# Designing an antibody against a bacterial PIN domain-containing protein

An aspartate, set on a helix beside a pair of leucines, is the landmark of this site. The target is a bacterial PIN domain-containing protein, and the binder is an antibody Fv with a heavy chain (HC) and a light chain (LC), each numbered sequentially. All structures and binding outcomes here come from computer prediction rather than measurement.

Target: MAEITGRELHLAKKALAIAVLAIERQPRPFQSYSDMQDMKGLLDLLVPGDIELAFYARSARIAVTGDPD

Starting design: VH: QVQLVQSGAEVKETGESLNISCKVSGNSRTNNSVSWVRQMPGNGLEWMGRIDPEESTTNYRPSFQGHVTISADKSTSTAYLQWRSLKASDTAMYYCARREVKFPTGGQPRSVFDIWGQGTMVTVSS VL: EIVMTQSPLTLPVTPGAPASISCRSSQSLVSSYGYSRLDWYLQKPGQSPQLLIYLASDRASGVPDRFSGSGSGTDFTLKISRVEAEDVGVYYCMQYLHGTDFGQGTRLEIK

Folding the sequences together gives this model.
Amino acid sequence: MAEITGRELHLAKKALAIAVLAIERQPRPFQSYSDMQDMKGLLDLLVPGDIELAFYARSARIAVTGDPD
Amino acid sequence: QVQLVQSGAEVKETGESLNISCKVSGNSRTNNSVSWVRQMPGNGLEWMGRIDPEESTTNYRPSFQGHVTISADKSTSTAYLQWRSLKASDTAMYYCARREVKFPTGGQPRSVFDIWGQGTMVTVSS
Amino acid sequence: EIVMTQSPLTLPVTPGAPASISCRSSQSLVSSYGYSRLDWYLQKPGQSPQLLIYLASDRASGVPDRFSGSGSGTDFTLKISRVEAEDVGVYYCMQYLHGTDFGQGTRLEIK
């Protein structure tokens, strides 16, 4: 069994949020729906609540668009 | 293998300060989110707050905001619950808890469970 | 913040019989990623709580398949298909979408 903890886990959650946002921004025919749903499931599993979800969503917007909003 | 080990029982008087701890031990050293849960004698569970050291976030139930402080030391993988001035109503069992997720490397299903500390009984007399 | 209401508060059960516990939240527990952030816990006498079900319906590691969770949004159910003596304790639902709130608990007893 592999463990991802501490900073590595933090980076993994950020990467998942970035990927979800990147897929959501694709036109519907080009979205990988199964990948997106699995990534969302991992975020709901790994992220403890709405404050932390908002933190990763903001990080993803910065990474993908250059704009925190 | 991974355990949350809490500091020992405390007997205190009103107005005293207190700091109780919750340390990760075992094979894994982690700075994941840790929650504190209060259970008053004969009562149910009550979430007090949560800290995530990597996200630099602390979230309190409003009724505890300003009365307790939740903190963590990433270098020792220890979370703390602190009072500046205890009240008789602080008499309770206090648990720390954390979600664990282990991912397979050989086709095994993932493992999801919580680890809870053994509890710290705090008794506050007036 | 979110009121979590369990019923019944006390549940006497004959060994081998099924049991069902209801949990209702005052608000939807569905996150922006689409899962209901609702867990079920068991606290056996004299023990720390243990996780049974996460994300409304997924069993935690080591939990027997006689335990199942269902529901979404605001109405959730924990079912035990055949109650055993070791299942005695207090069952709590817990929401963790906006802050964290426990239900008041359901005491399962063998009659």

At the start, the LC surrounds that aspartate, target Asp44, while HC CDR-H3 covers target Leu42, Leu45 and Leu46. Each mutant is built on, and compared with, the best design so far, called the working design.

## 1. HC Arg29Lys/Val101Ile

What do conservative mutations in CDR-H1 and CDR-H3 do? Together they are predicted to boost binding, and both enter the working design. HC Lys29 grazes target Thr5, as arginine did, and HC Ile101 keeps valine's contacts with target Leu45 and Leu46. Its extra carbon may suit these nonpolar neighbors, but neither mutation is tested alone. The gain comes despite lost hydrogen bonds from HC Phe103 to target Ala2 and from LC His98 to target Asp50.

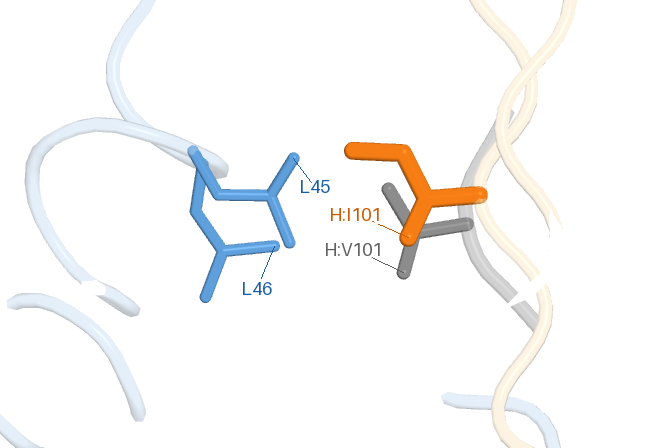
HC Val101Ile beside target Leu45 and Leu46, with the old side chain gray, the new one orange and target residues blue. Each close-up shows one of several predicted models, with close polar atoms joined by dashes; a bond that most other predictions lack is treated as absent in the text.

## 2. LC Ser32Ile

How does a hydrophobic side chain fare at this CDR-L1 position? Predicted affinity is higher, so the mutation is kept. Serine had no lasting contact with the target, whereas isoleucine brushes target Leu53 and Ala57. It plausibly covers a little more nonpolar surface.

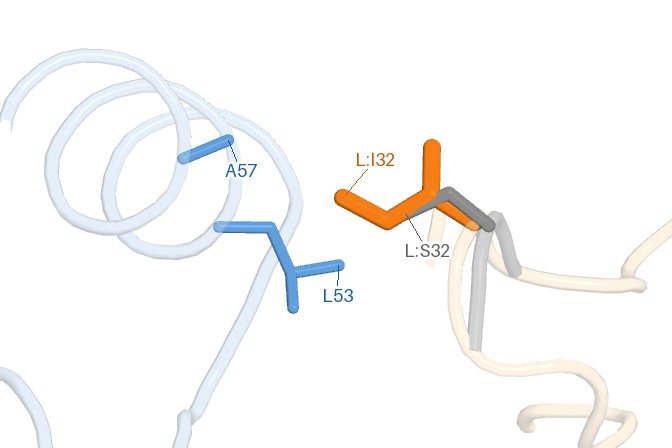
LC Ser32Ile with target Leu53 and Ala57.

## 3. HC Glu55Asp/Phe103Ile

What follows from smaller side chains in CDR-H2 and CDR-H3? The pair is predicted to diminish binding and is dropped. HC Asp55 loses glutamate's hydrogen bond to target His10. HC Phe103 lay against target Leu42, Leu45 and Leu46, which isoleucine only skims. Either loss of reach could be responsible.

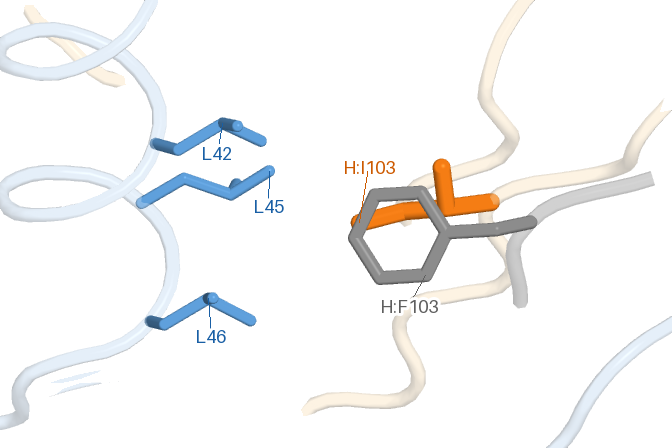
HC Phe103Ile with target Leu42, Leu45 and Leu46.

## 4. LC Leu55Met

How does methionine compare with leucine in CDR-L2? It is predicted to be deleterious, and leucine stays. Methionine keeps the contact with target Asp44 and adds one with Leu45, while LC Tyr35 and His98 gain hydrogen bonds to the target. These contacts do not explain the decline, though ordering a more flexible side chain may carry a cost.

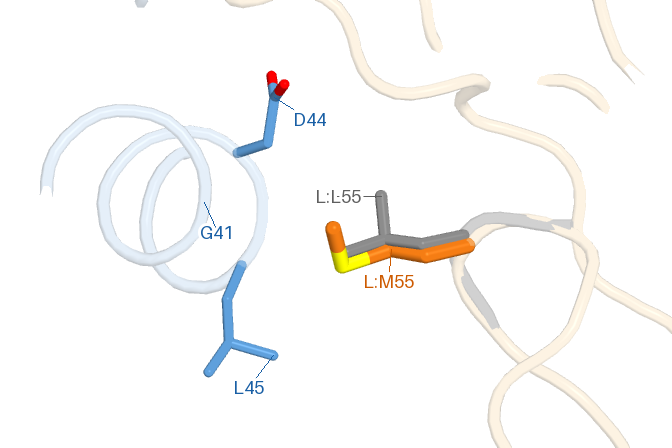
LC Leu55Met with target Gly41, Asp44 and Leu45.

## 5. HC Val112Ile/LC Leu55His

What about histidine there, with a larger CDR-H3 residue? Predicted affinity is far lower, and neither mutation is kept. HC Ile112 sits more firmly against target Leu45 than valine did, and LC His55 adds both a hydrogen bond to target Asp44 and contact with Leu45. However, HC Arg110 leaves target Leu45, the salt bridge from HC Arg50 to target Glu52 breaks, and HC Glu55 loses target His10. Local gains may come at the expense of the wider fit.

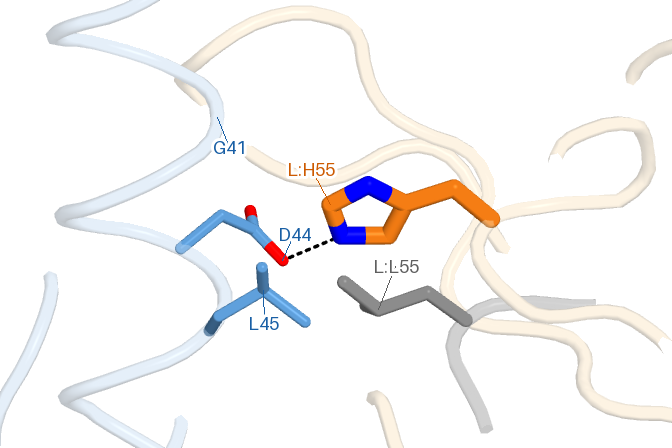
LC Leu55His with target Gly41, Asp44 and Leu45.

## 6. HC Val34Ile

Does one extra carbon at this CDR-H1 position matter? The mutation is predicted to diminish binding, so valine remains. Neither side chain engages the target, and a new contact between LC Tyr35 and target Lys40 does not account for the result. An indirect effect on loop shape is possible.

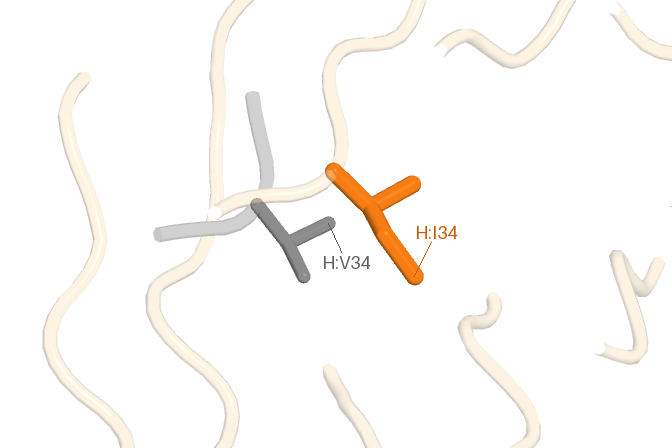
HC Val34Ile, with no target residue near enough to draw.

## 7. LC Arg37Lys

Are the two basic residues interchangeable here in CDR-L1? Predicted affinity is lower with lysine, so arginine stays. Lysine preserves the salt bridge to target Asp44 and the hydrogen bonds to the backbone of Asp44, Val47 and Pro48, but loses contact with Leu53. LC Tyr35 also loses its backbone hydrogen bond to target Asp44. Arginine's broad, flat tip probably supplies a fit that charge alone cannot.

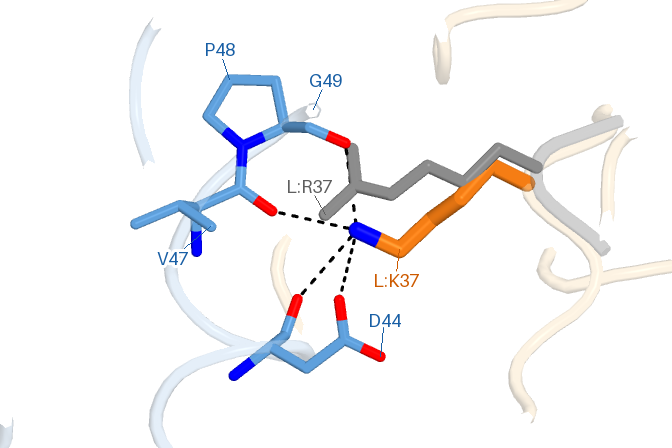
LC Arg37Lys with target Asp44, Val47, Pro48 and Gly49, the old binder overlaid on the new pose.

## 8. HC Phe113Lys/LC Tyr35Asn

What happens when aromatics in CDR-H3 and CDR-L1 turn polar? The change is predicted to be beneficial, and both mutations join the working design. LC Asn35 gives up tyrosine's contact with target Gly41, retains the backbone hydrogen bond to Asp44 and adds a side-chain hydrogen bond to it. An amide is a natural partner for a carboxylate. HC position 113 stays clear of the target with either residue, but an indirect contribution cannot be excluded.

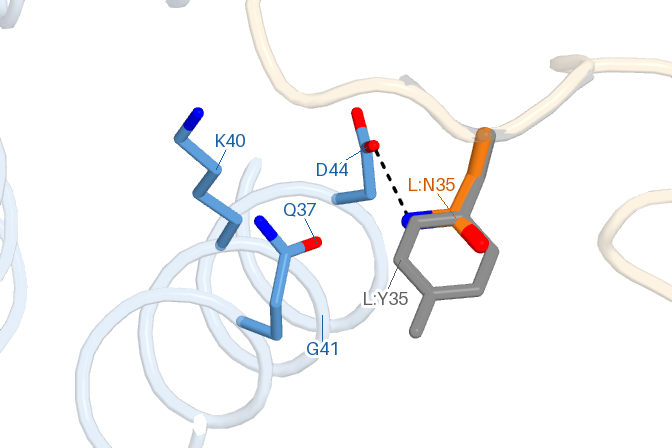
LC Tyr35Asn with target Gln37, Lys40, Gly41 and Asp44.

## 9. HC Asn32Leu/Glu54Asp

How do these CDR-H1 and CDR-H2 mutations fare? They are predicted to be neutral and are not adopted. HC Leu32 loses asparagine's faint contact with target Gly6, while HC Asp54 rests against Gly6 as glutamate did. Elsewhere, HC Glu55 gains a salt bridge to target Lys13, but HC Asp52 approaches the like-charged target Glu52. These effects may cancel.

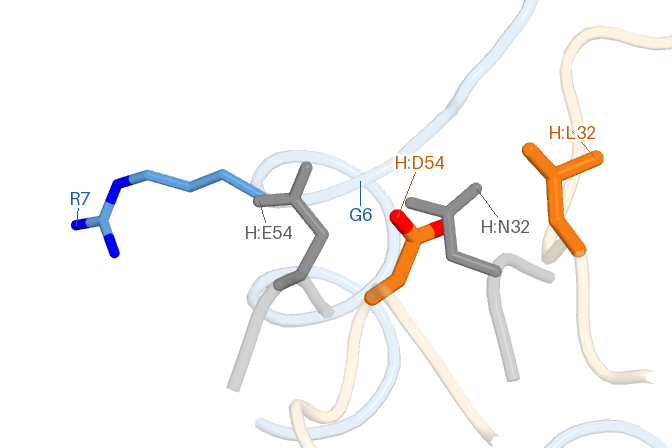
HC Glu54Asp and Asn32Leu with target Gly6 and Arg7.

## 10. HC Ser33Pro/LC His98Asn

What does a proline in CDR-H1 do alongside an asparagine in CDR-L3? This mutant is predicted to diminish binding and is set aside. Before and after, HC position 33 only grazes target Pro48, and LC position 98 only grazes target Asp50. The contacts offer no explanation, although proline could constrain the backbone unfavorably.

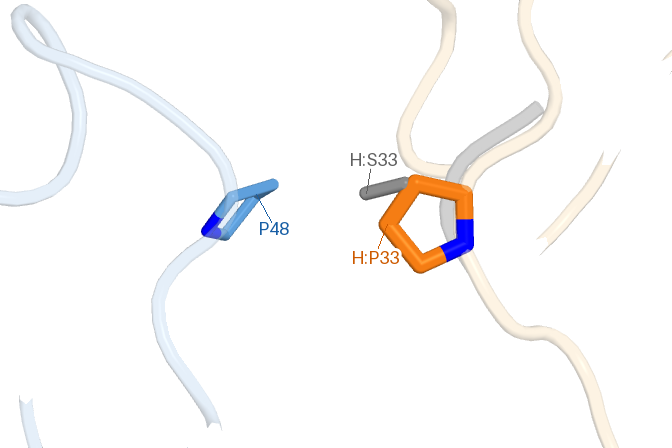
HC Ser33Pro with target Pro48.

## 11. LC Gly34His

What comes of giving this CDR-L1 glycine a side chain? Predicted affinity is lower, and glycine is retained. Glycine lightly touched target Asp44, whereas histidine lies against target Lys40 and hydrogen-bonds to it. That bond may be worth less than the backbone freedom glycine gives the loop.

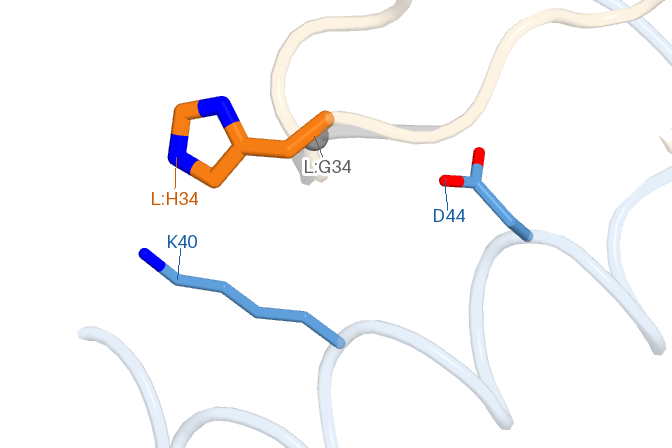
LC Gly34His with target Lys40 and Asp44.

## 12. HC Thr30Ile

Does replacing a hydroxyl-bearing residue in CDR-H1 with a nonpolar one matter? The mutation is predicted to be neutral, leaving the working design unchanged. Threonine's contact with target Thr5 was marginal, and isoleucine makes no consistent contact, so little seems to be at stake.

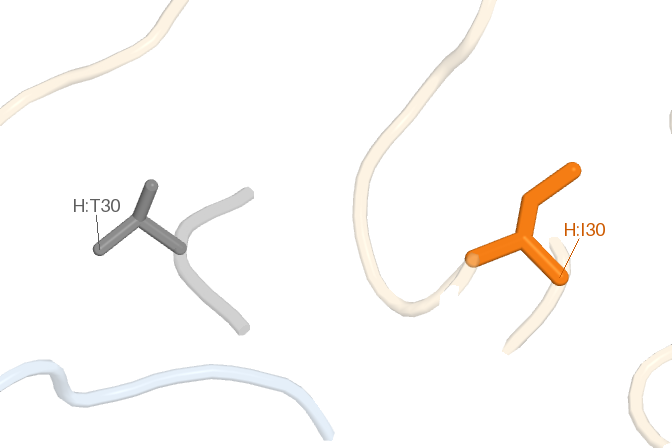
HC Thr30Ile, the old binder overlaid on the new pose, with no target residue near enough to draw.

## 13. HC Lys29Phe/LC Tyr33Phe

How does phenylalanine fare in both CDR-H1 and CDR-L1? The combination is predicted to be deleterious and is discarded. HC Phe29 loses lysine's light contacts with target Glu3 and Thr5. LC Phe33 keeps tyrosine's contacts with target Lys40, Leu43 and Leu53 and adds Val20, while HC Pro104 parts from target Met1. The missing tyrosine hydroxyl may matter, but the two mutations cannot be separated.

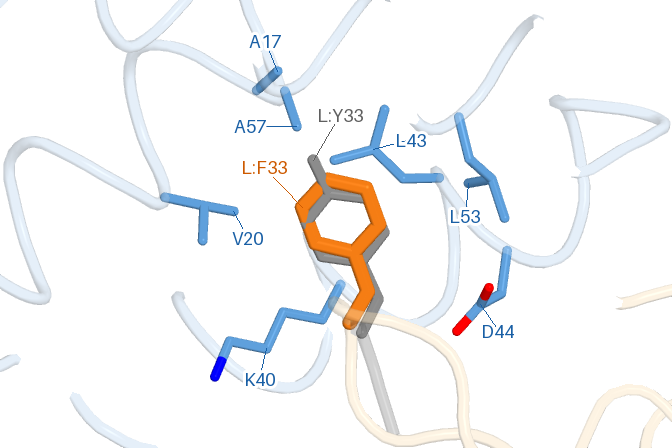
LC Tyr33Phe with target Val20, Lys40, Leu43, Leu53 and their neighbors.

## 14. LC Tyr33Leu

And leucine at that CDR-L1 position, on its own? It is predicted to diminish binding sharply, so tyrosine stays. Leucine still meets target Lys40, Leu43 and Leu53, and adds Asp44. Yet HC Phe103 loses target Leu45, HC Pro104 loses target Met1, and LC Arg37 loses target Leu53. Tyrosine's larger, flat side chain may seat the antibody so that both chains fit.

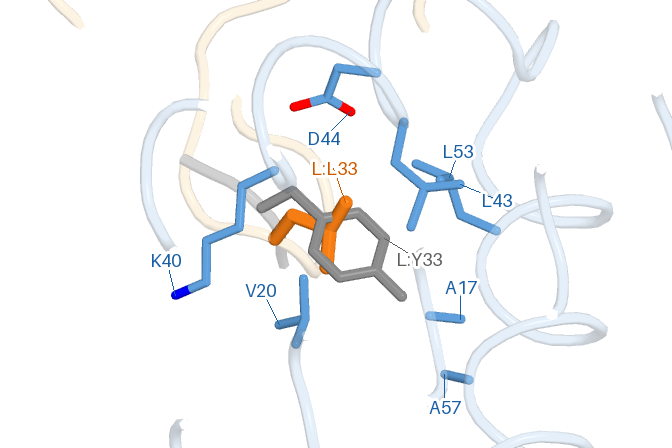
LC Tyr33Leu with target Lys40, Leu43, Asp44, Leu53 and their neighbors.

## 15. HC Phe103Thr/LC Gly34Gln

What do these polar replacements in CDR-H3 and CDR-L1 do? Predicted affinity is lower, and neither is carried forward. HC Thr103 loses phenylalanine's hold on target Leu42, Leu45 and Leu46. LC Gln34 hydrogen-bonds to target Lys40, as histidine did, but LC Asn35 loses its backbone bond to target Asp44, and HC Arg50 its salt bridge to target Glu52. Both positions were also changed in earlier mutants with lower predicted affinity, so either could contribute.

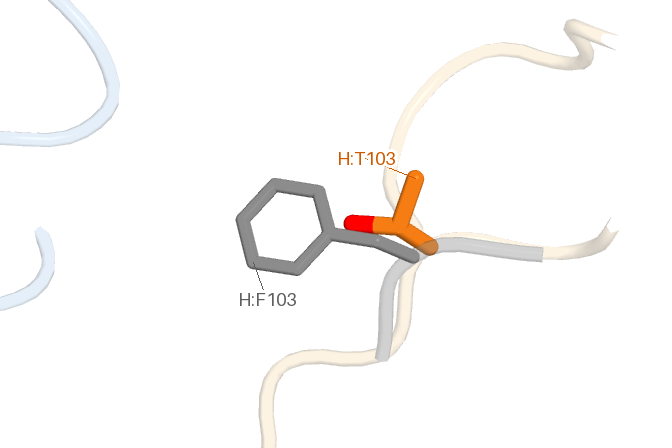
HC Phe103Thr, the old binder overlaid on the new pose, with no target residue near enough to draw.

## 16. HC Lys29His

How does histidine compare with lysine in CDR-H1? Predicted affinity is about the same, and lysine remains. Lysine brushed target Glu3 and Thr5, while histidine brushes only Thr5. A full positive charge seems unnecessary at this edge of the interface.

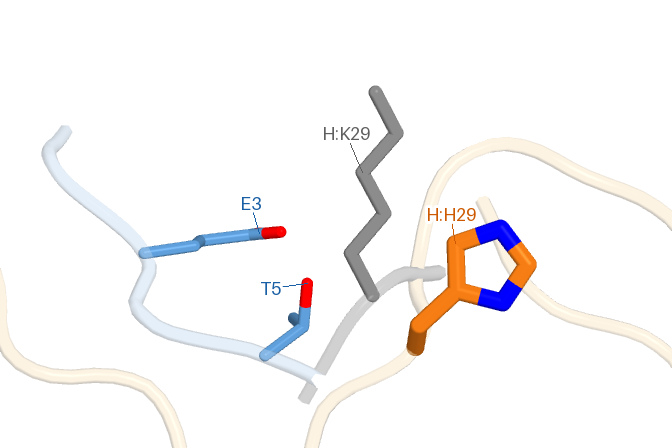
HC Lys29His with target Glu3 and Thr5.

## The final design

The best design carries HC Arg29Lys/Val101Ile/Phe113Lys and LC Ser32Ile/Tyr35Asn. Its predicted affinity is far higher than that of the starting design, and its interface is modelled with confidence.

Final design: VH: QVQLVQSGAEVKETGESLNISCKVSGNSKTNNSVSWVRQMPGNGLEWMGRIDPEESTTNYRPSFQGHVTISADKSTSTAYLQWRSLKASDTAMYYCARREIKFPTGGQPRSVKDIWGQGTMVTVSS VL: EIVMTQSPLTLPVTPGAPASISCRSSQSLVSIYGNSRLDWYLQKPGQSPQLLIYLASDRASGVPDRFSGSGSGTDFTLKISRVEAEDVGVYYCMQYLHGTDFGQGTRLEIK

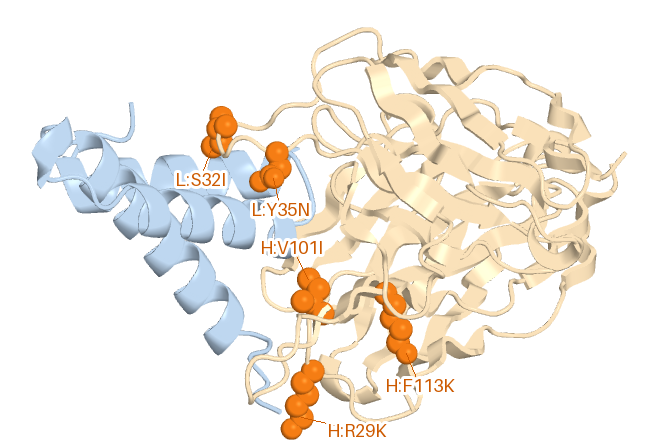
The final complex, with the target pale blue, the binder pale orange and side chains that differ from the start as orange spheres.

## What this target wants

Around target Asp44, the predictions favor hydrogen-bond donors, namely LC Ser31, Asn35 and Arg37, with arginine preferred to lysine. At target Leu42, Leu45 and Leu46, they favor bulky hydrophobic cover from HC Ile101 and Phe103, although neither position was varied alone. Target Leu43 and Leu53 suit the ring of LC Tyr33, with nonpolar LC Ile32 alongside. The favored design also pairs HC Arg50 with target Glu52.

The predictions argue against shrinking those aromatic residues, replacing LC Gly34 or Leu55, or enlarging HC Val34. They also discourage chasing contacts for their own sake, since several mutants gain a hydrogen bond yet have lower predicted affinity.